The binder covers a largely basic surface on a helix-turn-helix protein from Alicyclobacillus, where arginine and lysine side chains lie beside an exposed phenylalanine, a proline and threonines. It is an 81-residue minibinder that meets this surface with its first two helices and the loop between them. All structures and binding effects described here are computed predictions, and none is an experimental measurement.

Target sequence: MLGERLRTLRKSRNLKRDDVASAIGVTPRVITFYETGDKKPTLDTAIKLADFFDVSLDYLVGRSDDPTPPNRKCTGGH

Starting binder sequence: PPTPRERARAGRIAYLEMVDEAARNGRDPNNGIIVPSDIDYLVEKAEDEGLSAEAIAYIRRTMRRNIGATAADLARKVRAQ

A model of the two together, with the target as the first chain:
């Protein structure tokens, strides 16, 4: 689920909701709603979140367990 | 110097004012109505700031009693205490 992965990504990078909110142009309350599942982000917002965390959109929305963005799968050489 | 309870109160007021501002500007999806998820945000913020378990419990009690209230009304009520 997007909300659970969003929280995990944010906490793993030691970011506050205020930090994520500022980066993508929403309020910290809206970030909370995304994390709890009270609201779903628009497609545009989900893309901004994926780009901000440098993960694939498929990972963020729960379609894949591979966080590697499609254009960066070759970056690590493995 | 403020007690942990006073710091928790101040944090709630600041958060509620932020929610009220977003509602006035049409940017809040809940139109300023306090929901259970708001507890999660305030508790996490209090933990990050190092507030005591007692202060965090105070936040949970206060916010739980006010689910369904507007942020503006709650801010005024908390400030008057």

The starting design serves as the initial running best, and each trial applies its swaps to whichever design holds that place.

Trial 1 makes the binder swaps p.Asp28Thr + p.Asp40Glu. Asp28, in the loop, lies against target Arg29 and forms a salt bridge with it, while Asp40, in helix 2, bridges to target Arg7 and Arg17. Once these swaps are introduced, the predicted interaction weakens sharply. The variant has no reliable placement on the target, so its contacts cannot be assigned. Threonine gives up a negative charge and glutamate moves one farther from the backbone, either of which could disturb the pairing with arginine.

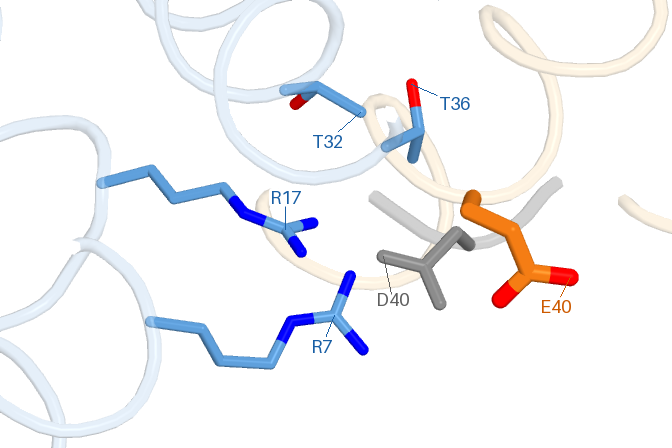
The p.Asp40Glu swap, overlaid on the earlier pose, with target Arg7, Arg17, Thr32 and Thr36; in close-ups the old side chain is gray, the new one orange and target residues blue. Throughout, dashed lines are the polar contacts of just the one model drawn; the text counts only contacts that most of the models share.

Trial 2 tests p.Lys77Leu + p.Val78Leu in binder helix 4, where neither original residue touches the target consistently. This variant is thought to leave the binder far less able to bind. No dependable complex emerges, and interface contacts do not explain why. An indirect effect on the binder's fold is possible.

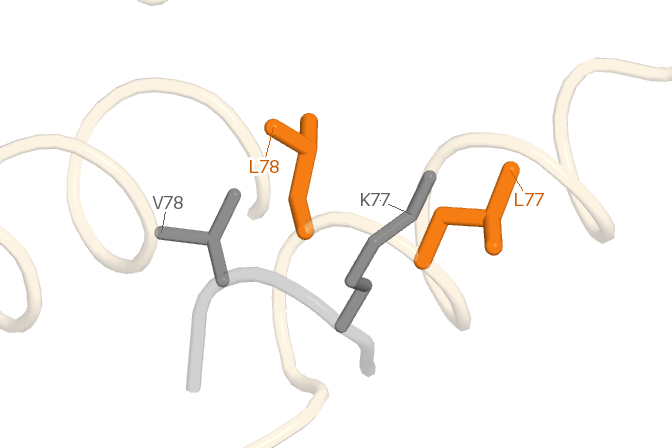
The p.Lys77Leu + p.Val78Leu swaps, with no target residue near enough to be drawn.

Trial 3 introduces p.Ile33Arg + p.Tyr41Arg. Binder Ile33 makes a backbone hydrogen bond to target Arg29. Binder Tyr41, in helix 2, rests against target Arg17, Pro28 and Thr32 and hydrogen-bonds to target Asp18. For this pair, predicted binding gets much worse. The binder's position becomes uncertain, plausibly because an aromatic ring is lost and positive charge is added opposite the target's arginines.

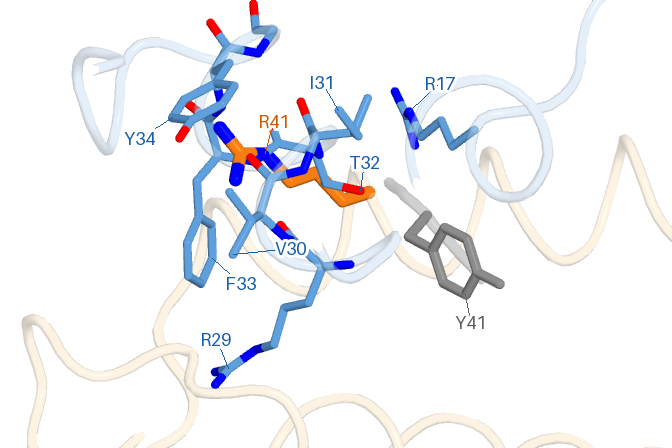
The p.Tyr41Arg swap, overlaid on the earlier pose, with target residues including Arg17, Arg29, Thr32 and Phe33.

Trial 4 shortens acidic side chains with p.Glu21Asp + p.Glu44Asp. Binder Glu21, in helix 1, has no lasting contact with the target, whereas Glu44, in helix 2, forms salt bridges with target Arg10 and Arg17. By the model's reckoning, the variant is a far weaker binder than the running best. Its contacts are unresolved. Aspartate keeps the charge but may fall short of the arginines, and it also favors helices less than glutamate does.

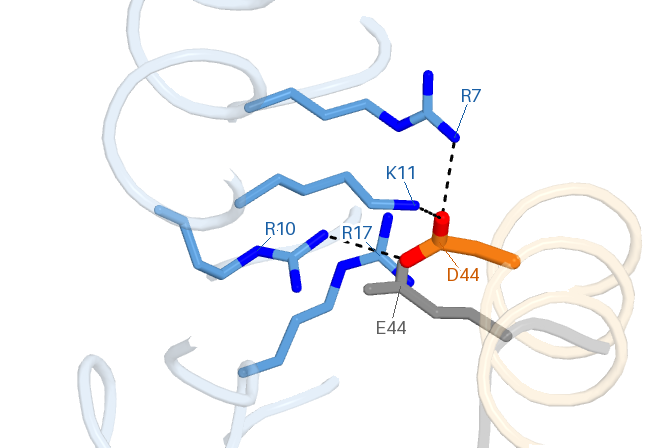
The p.Glu44Asp swap with target Arg7, Arg10, Lys11 and Arg17.

Trial 5 combines p.Asp28Val + p.Glu44Lys, replacing the binder's acidic partners for target Arg29 and for target Arg10 and Arg17, respectively. The modelled interaction loses a great deal of strength against the running best. No trustworthy arrangement is found. Valine cannot form a salt bridge, and lysine would probably be repelled where glutamate is attracted.

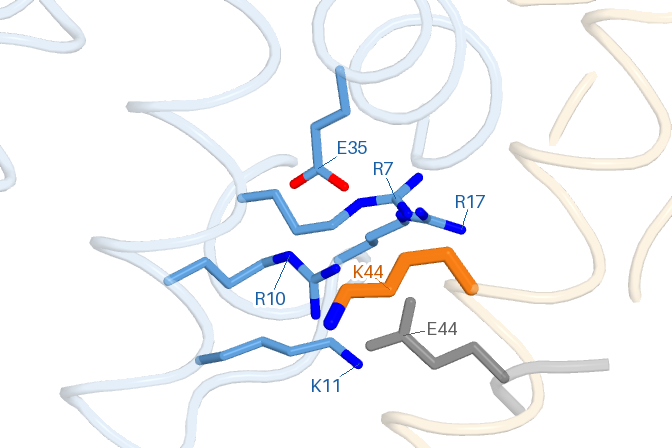
The p.Glu44Lys swap, overlaid on the earlier pose, with target Arg7, Arg10, Lys11, Arg17 and Glu35.

Trial 6 applies p.Ile34Pro + p.Tyr41His. Binder Ile34, in the loop, only grazes target Arg29, while Tyr41 spans target Arg17, Asp18, Pro28 and Thr32. Predicted binding under these swaps is severely impaired, and the complex is left ill defined. Histidine may be too short to reproduce the tyrosine's packing and hydrogen bond, and proline may distort the backbone beside binder Ile33.

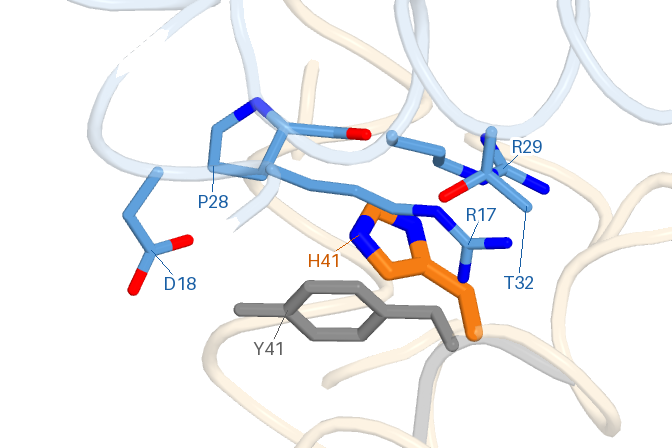
The p.Tyr41His swap, overlaid on the earlier pose, with target Arg17, Asp18, Pro28, Arg29 and Thr32.

Trial 7 pairs p.Val19Ala + p.Glu44Met. Binder Val19, in helix 1, leans on target Arg29, and Glu44 pairs with target Arg10 and Arg17. With both swaps in place, the computed interaction weakens greatly. The new side chains cannot be located on the target with confidence. Alanine offers less nonpolar surface and methionine has length without charge, so either could contribute.

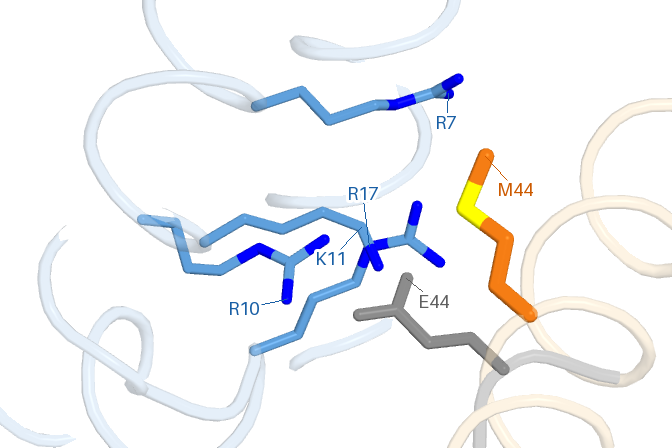
The p.Glu44Met swap with target Arg7, Arg10, Lys11 and Arg17.

Trial 8 makes p.Tyr41Arg + p.Glu44Ala, changing binder residues a helical turn apart that both contact target Arg17. The variant is expected to be much less able to bind the target. It settles into no clear binding mode. A likely reason is that target Arg17 loses both an aromatic neighbor and an acidic partner while facing a new positive charge.

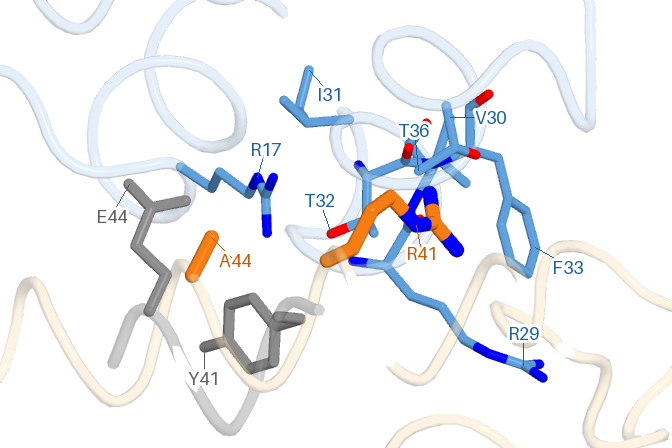
The p.Tyr41Arg + p.Glu44Ala swaps, overlaid on the earlier pose, with target residues including Arg17, Arg29, Thr32 and Phe33.

Trial 9 tests p.Asp38Ser + p.Asp40Glu in helix 2. Binder Asp38 forms a salt bridge with target Arg29, and binder Asp40 does so with target Arg7 and Arg17. When it comes to this combination, modelled binding gets far worse. The interface cannot be reliably described. As in trial 1, the longer acid at position 40 accompanies the loss of a charged partner for target Arg29, so their effects cannot be separated.

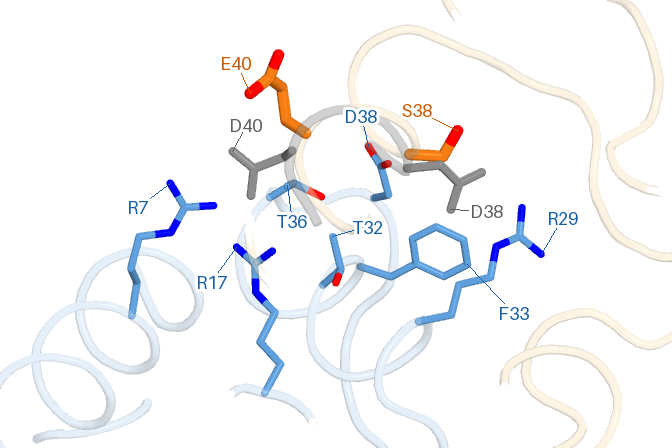
The p.Asp38Ser + p.Asp40Glu swaps, overlaid on the earlier pose, with target residues including Arg7, Arg17, Arg29 and Phe33.

Trial 10 introduces p.Ile33Val + p.Ile34Leu in the binder loop, where Ile33 hydrogen-bonds through the backbone to target Arg29 and Ile34 brushes the same residue. The model rates the variant a much weaker binder than the running best. It yields no credible pose. The contacts offer little explanation for such conservative swaps, although the isoleucines may help hold the loop in shape.

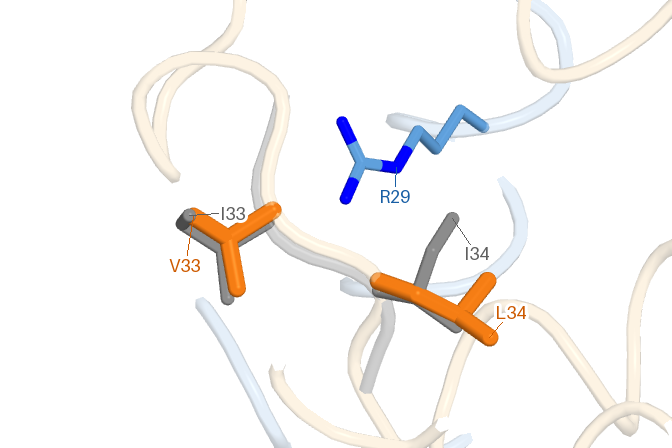
The p.Ile33Val + p.Ile34Leu swaps with target Arg29.

Trial 11 applies p.Val19Pro + p.Ile34Pro. Both binder residues adjoin target Arg29, Val19 firmly and Ile34 lightly. The variant's predicted interaction falls far short of the strength of the running best. Where it would sit is unclear. Proline lacks an amide hydrogen and restricts the backbone, so it could disrupt helix 1, the loop or both.

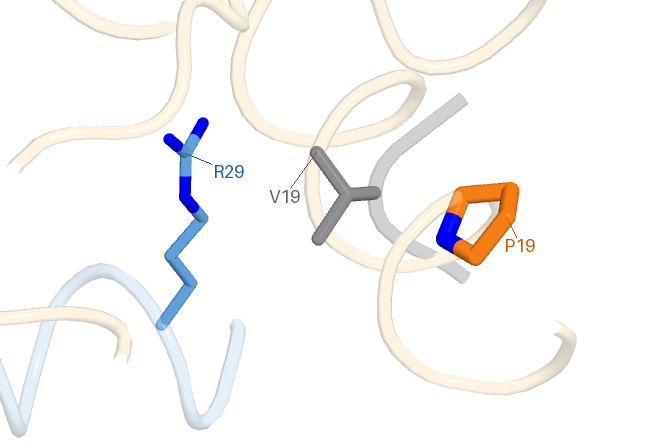
The p.Val19Pro swap, overlaid on the earlier pose, with target Arg29.

Trial 12 combines p.Ser37Ala + p.Asp38Glu. Binder Ser37, in helix 2, nestles against target Phe33 and Thr36 and hydrogen-bonds to target Thr36 and Asp38. The binder's own Asp38 pairs with target Arg29. Computed binding under these swaps is heavily impaired, and no contacts can be read with confidence. Alanine removes the hydroxyl available for hydrogen bonding, while glutamate may misplace the charge facing target Arg29.

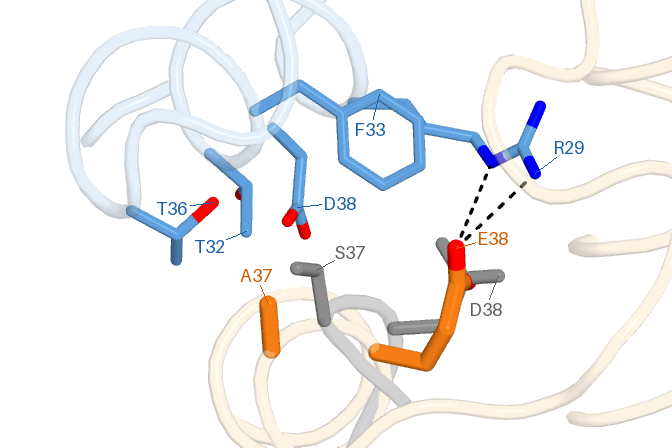
The p.Ser37Ala + p.Asp38Glu swaps with target Arg29, Thr32, Phe33, Thr36 and Asp38.

Trial 13 makes p.Ile34Leu + p.Glu44Arg, altering the binder's glancing contact with target Arg29 and its salt bridges to target Arg10 and Arg17. Once these swaps are made, the modelled interaction weakens drastically. The docking is again indeterminate. Charge repulsion at position 44 is a plausible cause, but the leucine also appears in trial 10 and may share the responsibility.

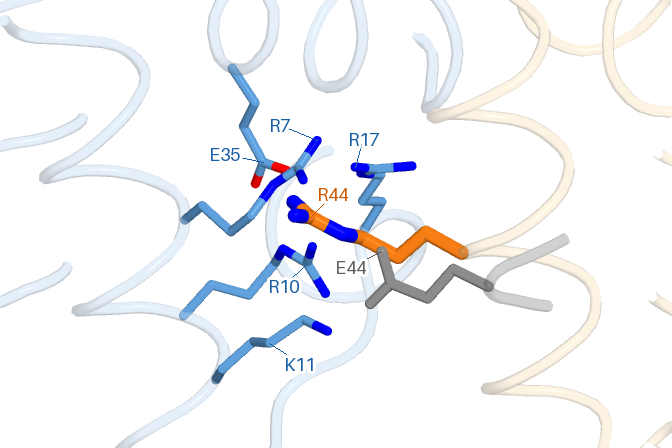
The p.Glu44Arg swap, overlaid on the earlier pose, with target Arg7, Arg10, Lys11, Arg17 and Glu35.

Trial 14 tests p.Pro29Arg + p.Asp40Tyr. Binder Pro29, in the loop, sits against target Val30, Phe33 and Lys39, and Asp40 pairs with target Arg7 and Arg17. This variant is predicted to leave the binder far less able to bind. No convincing complex forms in the model. Arginine may loosen the loop and repel target Lys39, while tyrosine puts a bulky neutral ring in place of a compact acid. None of the swaps so far is carried forward.

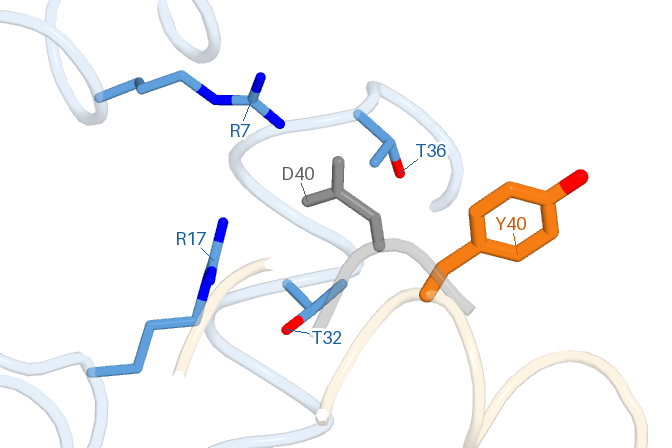
The p.Asp40Tyr swap with target Arg7, Arg17, Thr32 and Thr36.

Trial 15 introduces p.Val19Ile + p.Glu21Arg in helix 1. Binder Val19 lies against target Arg29, and Glu21 makes no persistent target contact. For this pair, predicted binding gets better, and the variant becomes the running best with both swaps retained. Ile19 still meets target Arg29, and Arg21 remains without a regular partner on the target. Isoleucine may cover the nonpolar stem of the target's arginine more fully, which would fit the results with alanine and proline, but an indirect contribution from binder Arg21 cannot be excluded.

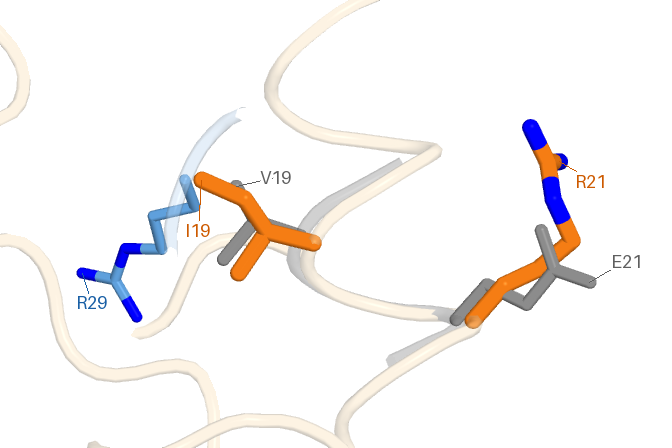
The p.Val19Ile + p.Glu21Arg swaps with target Arg29.

Trial 16 adds p.Arg12Ile + p.Val35Thr to that design. Binder Arg12, in helix 1, does not regularly reach the target, while Val35, in the loop, rests on target Phe33. By the model's reckoning, the variant is a stronger binder than the running best, and both swaps are kept. Ile12 also stays clear of the interface, and Thr35 makes only faint contact with target Arg29, Phe33 and Asp38. These contacts do not account for the gain. Threonine's hydroxyl might suit this partly polar site, or removing binder Arg12 might ease long-range repulsion from the basic surface.

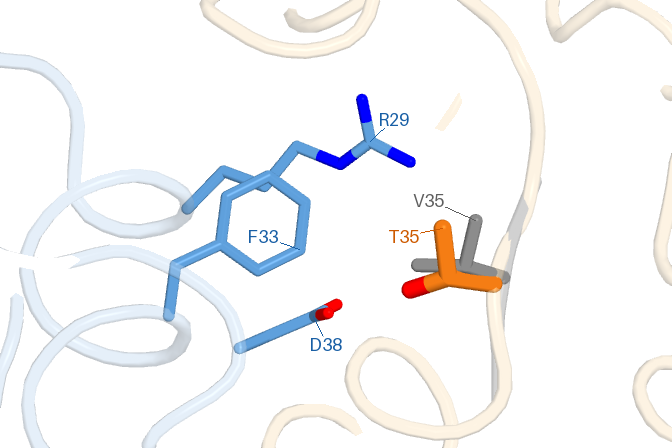
The p.Val35Thr swap with target Arg29, Phe33 and Asp38.

The best design overall is that of trial 16, carrying p.Arg12Ile + p.Val19Ile + p.Glu21Arg + p.Val35Thr. Its interface is modelled with confidence, and it is predicted to bind far better than the starting design.

Final binder sequence: PPTPRERARAGIIAYLEMIDRAARNGRDPNNGIITPSDIDYLVEKAEDEGLSAEAIAYIRRTMRRNIGATAADLARKVRAQ

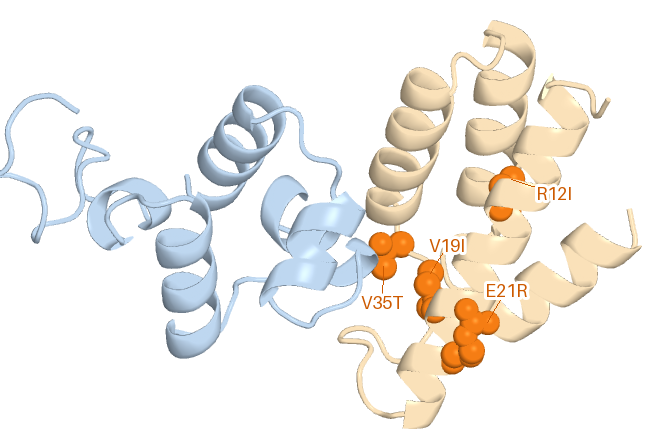
The whole final complex, with the target pale blue, the binder pale orange and side chains that differ from the start shown as orange spheres.

The predictions favor a binder that meets this target's basic residues with carefully placed acids. In the final model, binder Asp28 and Asp38 pair with target Arg29, Asp40 with target Arg7 and Arg17, Glu44 now with target Arg10 and Lys11, and Asp48 with target Lys16. Binder Tyr41 supplies a ring against target Arg17, Pro28 and Thr32 and a hydrogen bond to target Asp18, while the small, polar Ser37 bonds to target Thr36 and Asp38. Binder Met18 covers target Pro28, Pro29 and Asn30 cover target Phe33, and a branched nonpolar residue at position 19, preferably isoleucine, lies along target Arg29.

The predictions argue against removing, reversing or resizing the acids at binder positions 28, 38, 40 and 44, replacing Tyr41, or placing proline at 19 or 34. They also favor leaving the loop isoleucines intact, and caution that swaps away from the interface, as in helix 4, can be costly. Because every trial changes a pair of residues, these preferences are inferences from combinations, with no single swap tested alone.